User: What surface of the target does this minibinder cover? The target is a DUF985 domain-containing protein from Sphingomonadales.

Target sequence: MFARHKAREHRQDGGQAMDESARAIVDRLGLAPHPEGGWYRETWRAPAEPGVRTAGTAIHFLLEAGQRSHWHRVDAAEIWLWHAGAPLTLSLADSAAGPVRTVRMGGDVLAGESPQAVVPAHAWQAAAPEGGWTLVSCVVAPGFDFAGFELAPPDWAPAAG

Starting binder, 71 residues: MTEKEKKEKKMLKLLDEYLEKMEKEGFSDELLEEMEDYVDMSIEHIENITFEDFEYDMKFMFKYLKRKNEQ

This is the structural model for those sequences.
């Protein structure tokens, strides 16, 4: 059991260091690694009776340079709120047939960056920072439920249209 | 054992179970490495995640790596 893990840890010594600001944010906000890349923590889940889907959930989500949120869809609307770092390209498609449209998310509203974007329920979505790390919140309404989540294969993307 | 140490032990046991399954299903060494890397990172930040959430995230991670393996 542990011998395999120990040998594996040794091979990891050559990895790239995380940006110092991103590391500080991960520590300050108590973020955990996300399976697809990036760092997250659920910050709010609306109260609900047992067995009733909550009205909403919210997470903090940090993507490092070179990481991405791969194409996925959820059975609820998702709101992305940009907070800090590099601009983020958010990609959307209403169906697998496309077309793909993008929103450049960021804080420079006068330059055309959007600090907020809504992905409709069941639409495909993907996201990537532009050249640095990005911190966002993601709100799902009604709240996130793994049963309603679909992750696309790694090389898949909606058709260009 | 502390609660942190109990959690780490459970996380490592779960990793071993997934690695054994991945080996039996023919996953490449690179994909096994990705799973190990994810778990190592999660343990480094063990205070930020419950075992229950980690267990869900491992299911995500396995599905993701399985799709990569099928390419």
């Amino acid at each position: 059991m542990f011998a395999r893990h120990k040998a594996r840890e040794h091979r990891q010594d050559g990895g790239q260091a995380m940006d110092e600001s991103a590391r500080a944010i991960v520590d300050r906000l108590g973020l955990a690694p996300h399976p697809e890349g990036g760092w997250y923590r659920e910050t709010w889940r609306a109260p609900a009776e047992p067995g009733v889907r909550t009205a909403g959930t919210a997470i903090h989500f940090l993507l490092e340079a070179g990481q991405r949120s791969h194409w996925h869809r959820v059975d609820a609307a998702e709101i992305w709120l940009w907070h800090a770092g590099a601009p983020l390209t958010l990609s959307l498609a209403d169906s697998a047939a496309g077309p793909v449209r993008t929103v450049r998310m960021g804080g420079d509203v006068l330059a055309g960056e959007s600090p907020q974007a809504v992905v409709p329920a069941h639409a495909w979505q993907a996201a990537a920072p532009e050249g640095g790390w990005t911190l966002v919140s993601c709100v799902v309404a009604p709240g996130f439920d793994f049963a309603g989540f679909e992750l696309a294969p790694p090389d898949w993307a909606p058709a260009a249209g | 054992m502390t609660e942190k140490e109990k959690k780490e032990k459970k996380m490592l046991k779960l990793l071993d179970e997934y690695l054994e399954k991945m080996e039996k299903e023919g996953f490449s060494d690179e994909l096994l490495e990705e799973m190990e890397d994810y778990v190592d990172m999660s343990i480094e930040h063990i205070e930020n995640i419950t075992f229950e959430d980690f267990e869900y995230d491992m299911k995500f991670m396995f599905k993701y790596l399985k799709r990569k393996n099928e390419q």

Advisor: It covers a surface rich in prolines and aromatic rings. Binder helix 2 lies along the target's G30 to P35 stretch and W39, while helix 3 runs from target P35 and Y40 across F146 and F149 to the L151 to D155 segment. Helices 1 and 2 also meet the target's N-terminal end. Every structure and binding effect described here is computed, not measured.

User: What does E23A do in helix 1?

Advisor: It is predicted to leave the stability of the complex about the same, so the start remains the working design. Neither glutamate nor alanine holds a steady contact with the target, although the binder shifts its position.

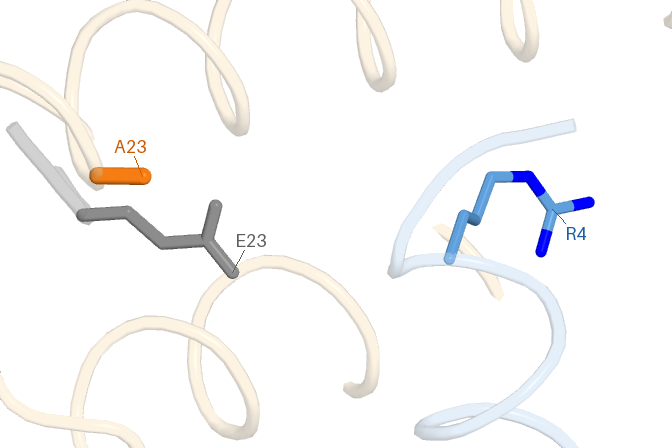
Binder edit E23A with target R4, showing the old side chain in gray, the new one in orange and the target in blue. Throughout, dashed lines are the polar contacts of just the one model drawn; the description keeps to bonds found in a majority of the models.

User: And D57N, in helix 3?

Advisor: This edit is predicted to stabilize the complex and enters the working design. Aspartate rests against target P35 and Y40 and hydrogen-bonds to Y40; asparagine keeps that bond and the P35 contact. A neutral amide probably costs less than a charge to bury beside these rings. Binder D40 also gains a salt bridge to target R8, which may contribute.

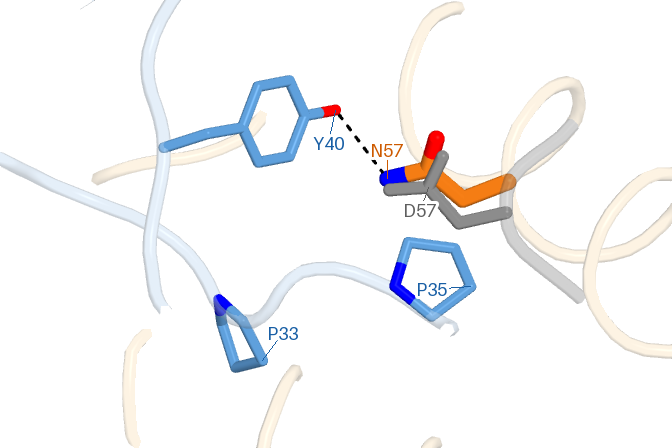
D57N with target P33, P35 and Y40.

User: What about Y56M, next door?

Advisor: Methionine is predicted to stabilize the complex, and it is carried forward. In the working design, tyrosine lies against target F146 and hydrogen-bonds to its backbone. Methionine keeps only the nonpolar contact, and the binder's D40 salt bridge disappears. A flexible side chain may fit the ring better, but the contacts alone don't explain the gain.

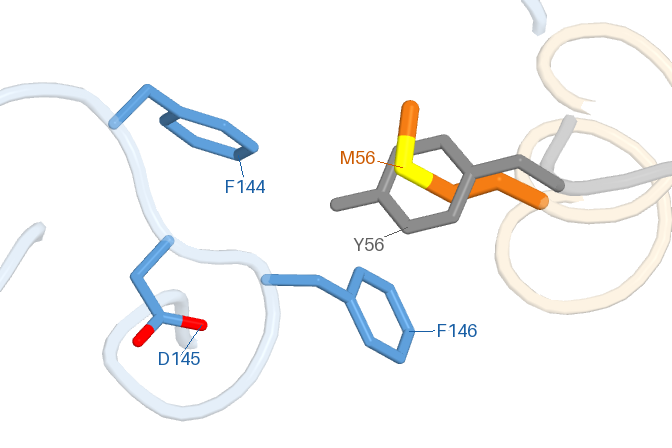
Y56M with target F144, D145 and F146.

User: How does Y38E fare in helix 2?

Advisor: It is predicted to destabilize the complex severely, so tyrosine stays. Binder Y38 covers target P33 and P35 and hydrogen-bonds to the P33 backbone, whereas glutamate retains only P35. Aromatic rings stack well on proline, so the likely cost is trading that fit and the bond for a charge on a nonpolar patch.

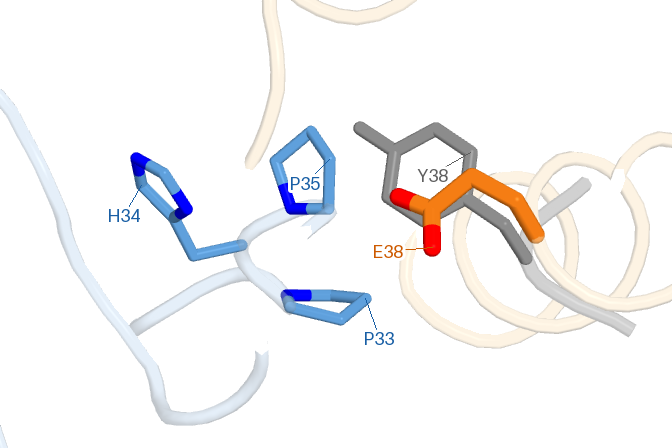
Y38E with target P33, H34 and P35.

User: And E36H on the same helix?

Advisor: Predicted stability hardly moves, and the edit is not kept. Binder E36 contacts target H5 and forms a salt bridge with R8, while histidine only grazes R4. That salt bridge appears dispensable.

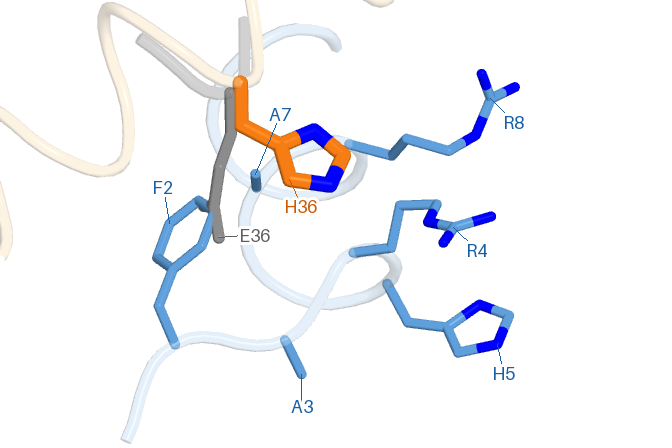
E36H with target R4, H5, A7 and R8.

User: What happens with N48R, at the end of helix 2?

Advisor: This variant is predicted to destabilize the complex greatly and is set aside. Asparagine nestles against target G30, L31 and A32, hydrogen-bonding to the L31 backbone. Arginine keeps the bond and the G30 contact and adds a salt bridge to target D27, but loses the packing against L31 and A32. The binder also shifts, and its Y38 loses the bond to target P33. These losses plausibly outweigh the new charge pair.

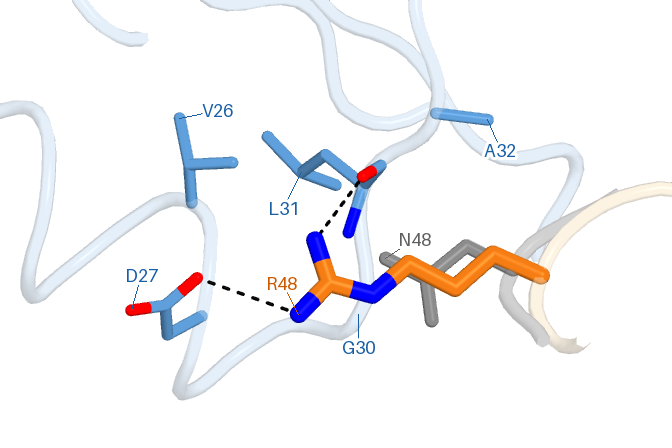
N48R with target D27, G30, L31 and A32.

User: What about E36A?

Advisor: The prediction is essentially unchanged, and so is the working design. Alanine gives up glutamate's contacts with target H5 and R8 and merely brushes A3, R4 and A7. Binder D40 pairs with target R8 instead, which may compensate.

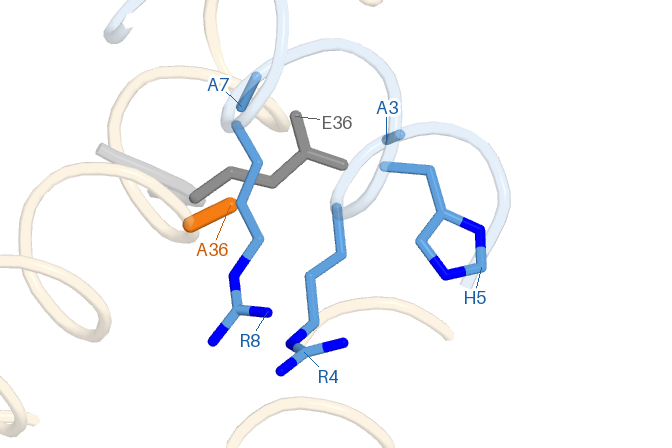
E36A with target A3, R4, H5, A7 and R8.

User: What does Y64K do in helix 3?

Advisor: It is predicted to stabilize the complex and joins the working design. Tyrosine lies against target L151 and P154. Lysine keeps L151, lets go of P154 and hydrogen-bonds to the target's P35 backbone. Its hydrocarbon stem and charged tip may suit a spot offering both a leucine and a backbone carbonyl. Binder D37 also gains a salt bridge to target R11, and binder F60 meets target H34.

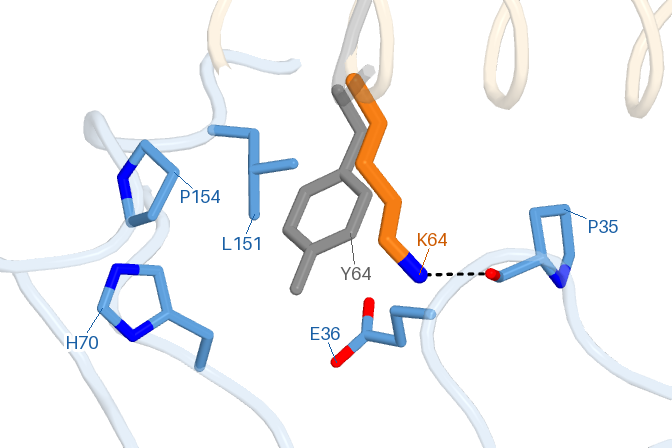
Y64K with target P35, E36, L151 and P154.

User: And R67L, one turn along?

Advisor: Leucine is predicted to stabilize the complex, so it is adopted. Arginine hydrogen-bonds to the backbone of target L151 and contacts P153. Leucine cannot make that bond but sits against both residues, suggesting that this patch rewards nonpolar coverage more.

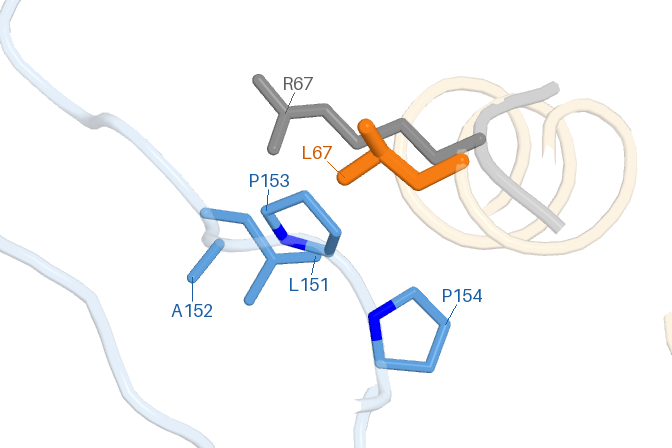
R67L with target L151, A152, P153 and P154.

User: How does E36Y compare?

Advisor: No appreciable change in stability is predicted, and glutamate stays. By now binder E36 only skims target R4 and A7. Tyrosine settles against A7, but that small contact seems to add little.

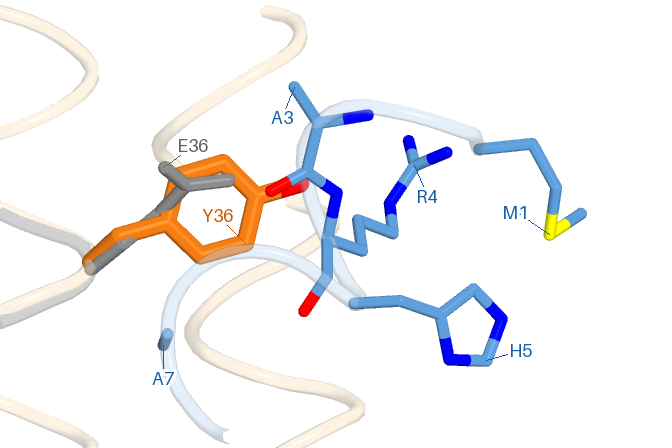
E36Y with target A3, R4, H5 and A7.

User: What does N48R do in the current working design?

Advisor: Here it is predicted to be roughly neutral, and it is not kept. Arginine again pairs with target D27, but now preserves asparagine's contacts with G30, L31 and A32 along with the backbone bond. That preserved fit may be why an edit that is costly before Y64K/R67L is tolerated afterward.

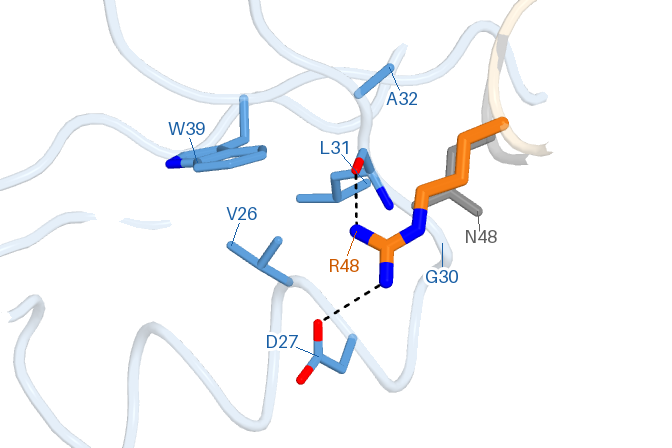
N48R with target D27, G30, L31, A32 and W39.

User: And S42Q, in helix 2?

Advisor: The complex is predicted to be about as stable as before, so serine remains. Serine lightly touches target P33, and glutamine extends that faint contact to A32. Binder Y38 loses its backbone bond and binder I49 its contact with target A32, without evident cost. This hints that the Y38 ring matters more than its hydrogen bond.

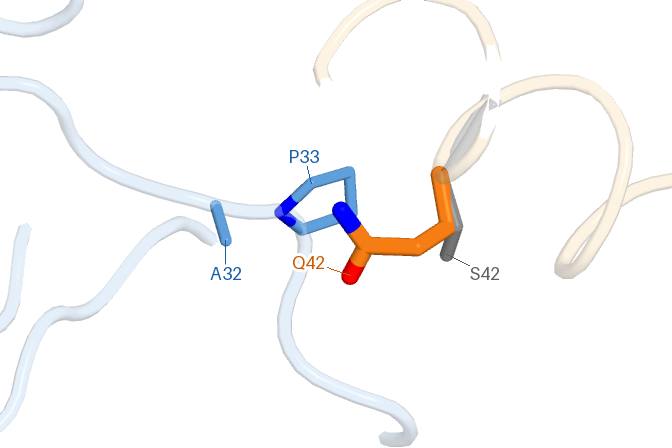
S42Q with target A32 and P33.

User: What about M61E, in helix 3?

Advisor: Glutamate is predicted to destabilize the complex and is dropped. Methionine presses against target P35, which glutamate scarcely reaches. The likely penalty is lost nonpolar cover, with a charge placed beside the proline.

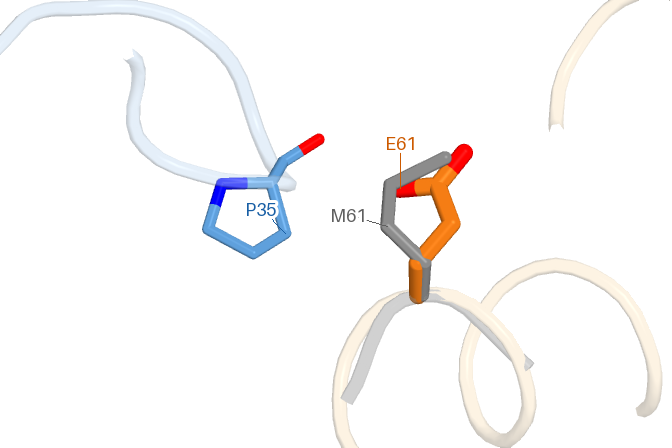
M61E with target P35.

User: What comes of E23L?

Advisor: It makes little predicted difference, and the working design stands. Glutamate has just a glancing contact with target F2, and leucine finds no lasting partner. As with alanine, the position looks peripheral.

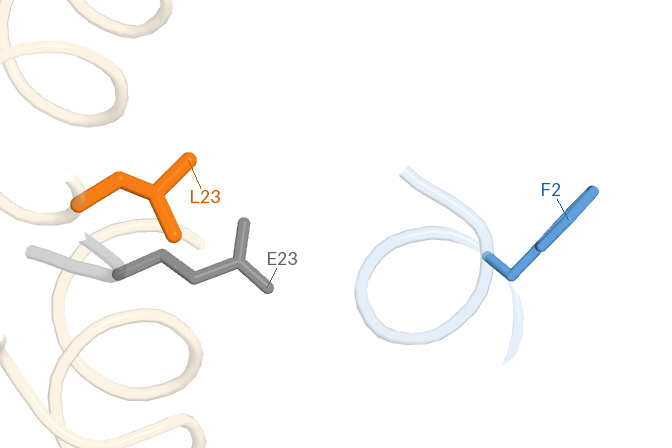
E23L with target F2.

User: How about N48L?

Advisor: This edit is predicted to destabilize the complex, so asparagine stays. Leucine retains target G30 but loses L31 and A32, and its side chain cannot bond to the L31 backbone. Though similar in size, it seems a poorer match for this loop.

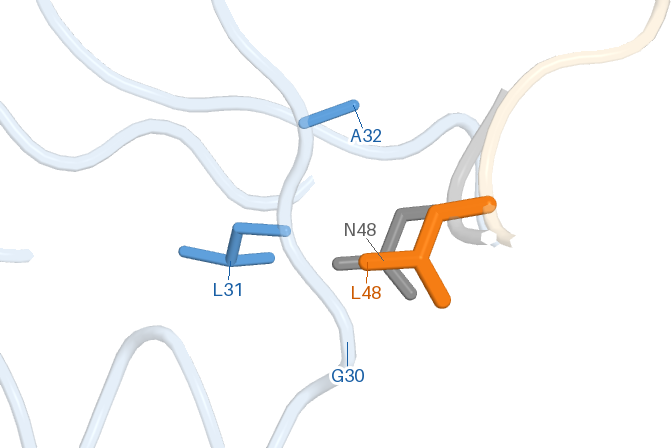
N48L with target G30, L31 and A32.

User: And E36L?

Advisor: Computed stability stays level, and the variant is not carried forward. Leucine turns glutamate's faint contacts with target R4 and A7 into closer packing, yet this part of the target appears to offer little in return.

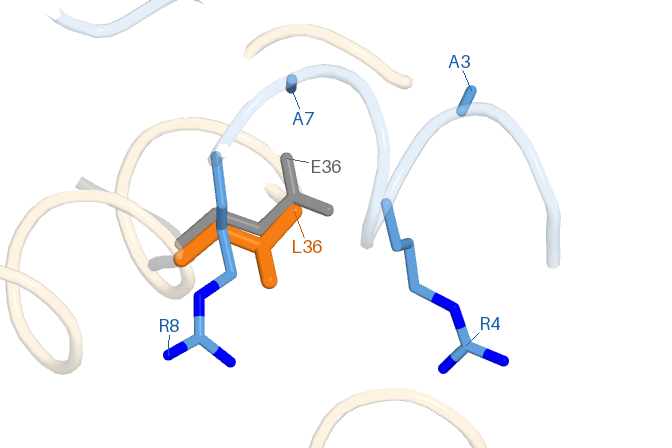
E36L with target A3, R4, A7 and R8.

User: What does H45Y do in helix 2?

Advisor: It is predicted to neither stabilize nor destabilize the complex appreciably, so histidine remains. Both rings lie against target W39, and tyrosine also reaches V26. Either ring apparently serves.

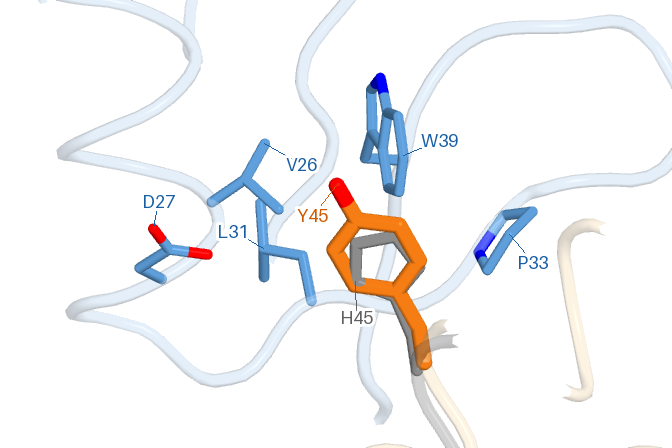
H45Y with target V26, L31, P33 and W39.

User: Which design is best overall?

Advisor: The one carrying Y56M/D57N/Y64K/R67L. Together, these edits are predicted to stabilize the complex greatly relative to the start, and the interface is modelled with confidence.

Final binder: MTEKEKKEKKMLKLLDEYLEKMEKEGFSDELLEEMEDYVDMSIEHIENITFEDFEMNMKFMFKKLKLKNEQ

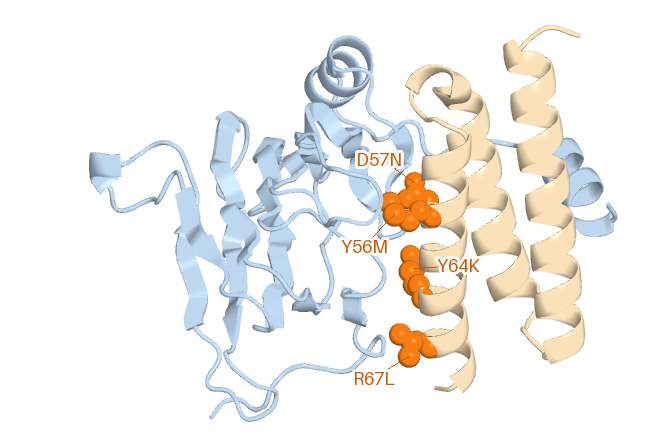
The whole final complex, with the target pale blue, the binder pale orange and the side chains that differ from the start as orange spheres.

User: What does this target want from a binder?

Advisor: The predictions favor nonpolar cover over its prolines and aromatic rings, with polar groups placed where they can hydrogen-bond.

On binder helix 2, that means an aromatic Y38 over target P33 and P35, a ring at position 45 against target W39, and N48 fitted to the target's G30 to A32 stretch. On helix 3, they favor a flexible M56 at target F146, a neutral N57 bonded to target Y40, a nonpolar M61 on target P35, a long K64 reaching that proline's backbone, and L67 against target L151 and P153. Binder M41 and F60 also sit in the interface, though no variant tests them.

They disfavor acidic side chains around target P35, at binder positions 38, 57 and 61, and replacements at 48 that loosen the fit against target L31 and A32. The edits at binder positions 23, 36 and 42 bring no predicted gain, and an extra contact or salt bridge does not by itself mean a more stable modelled complex.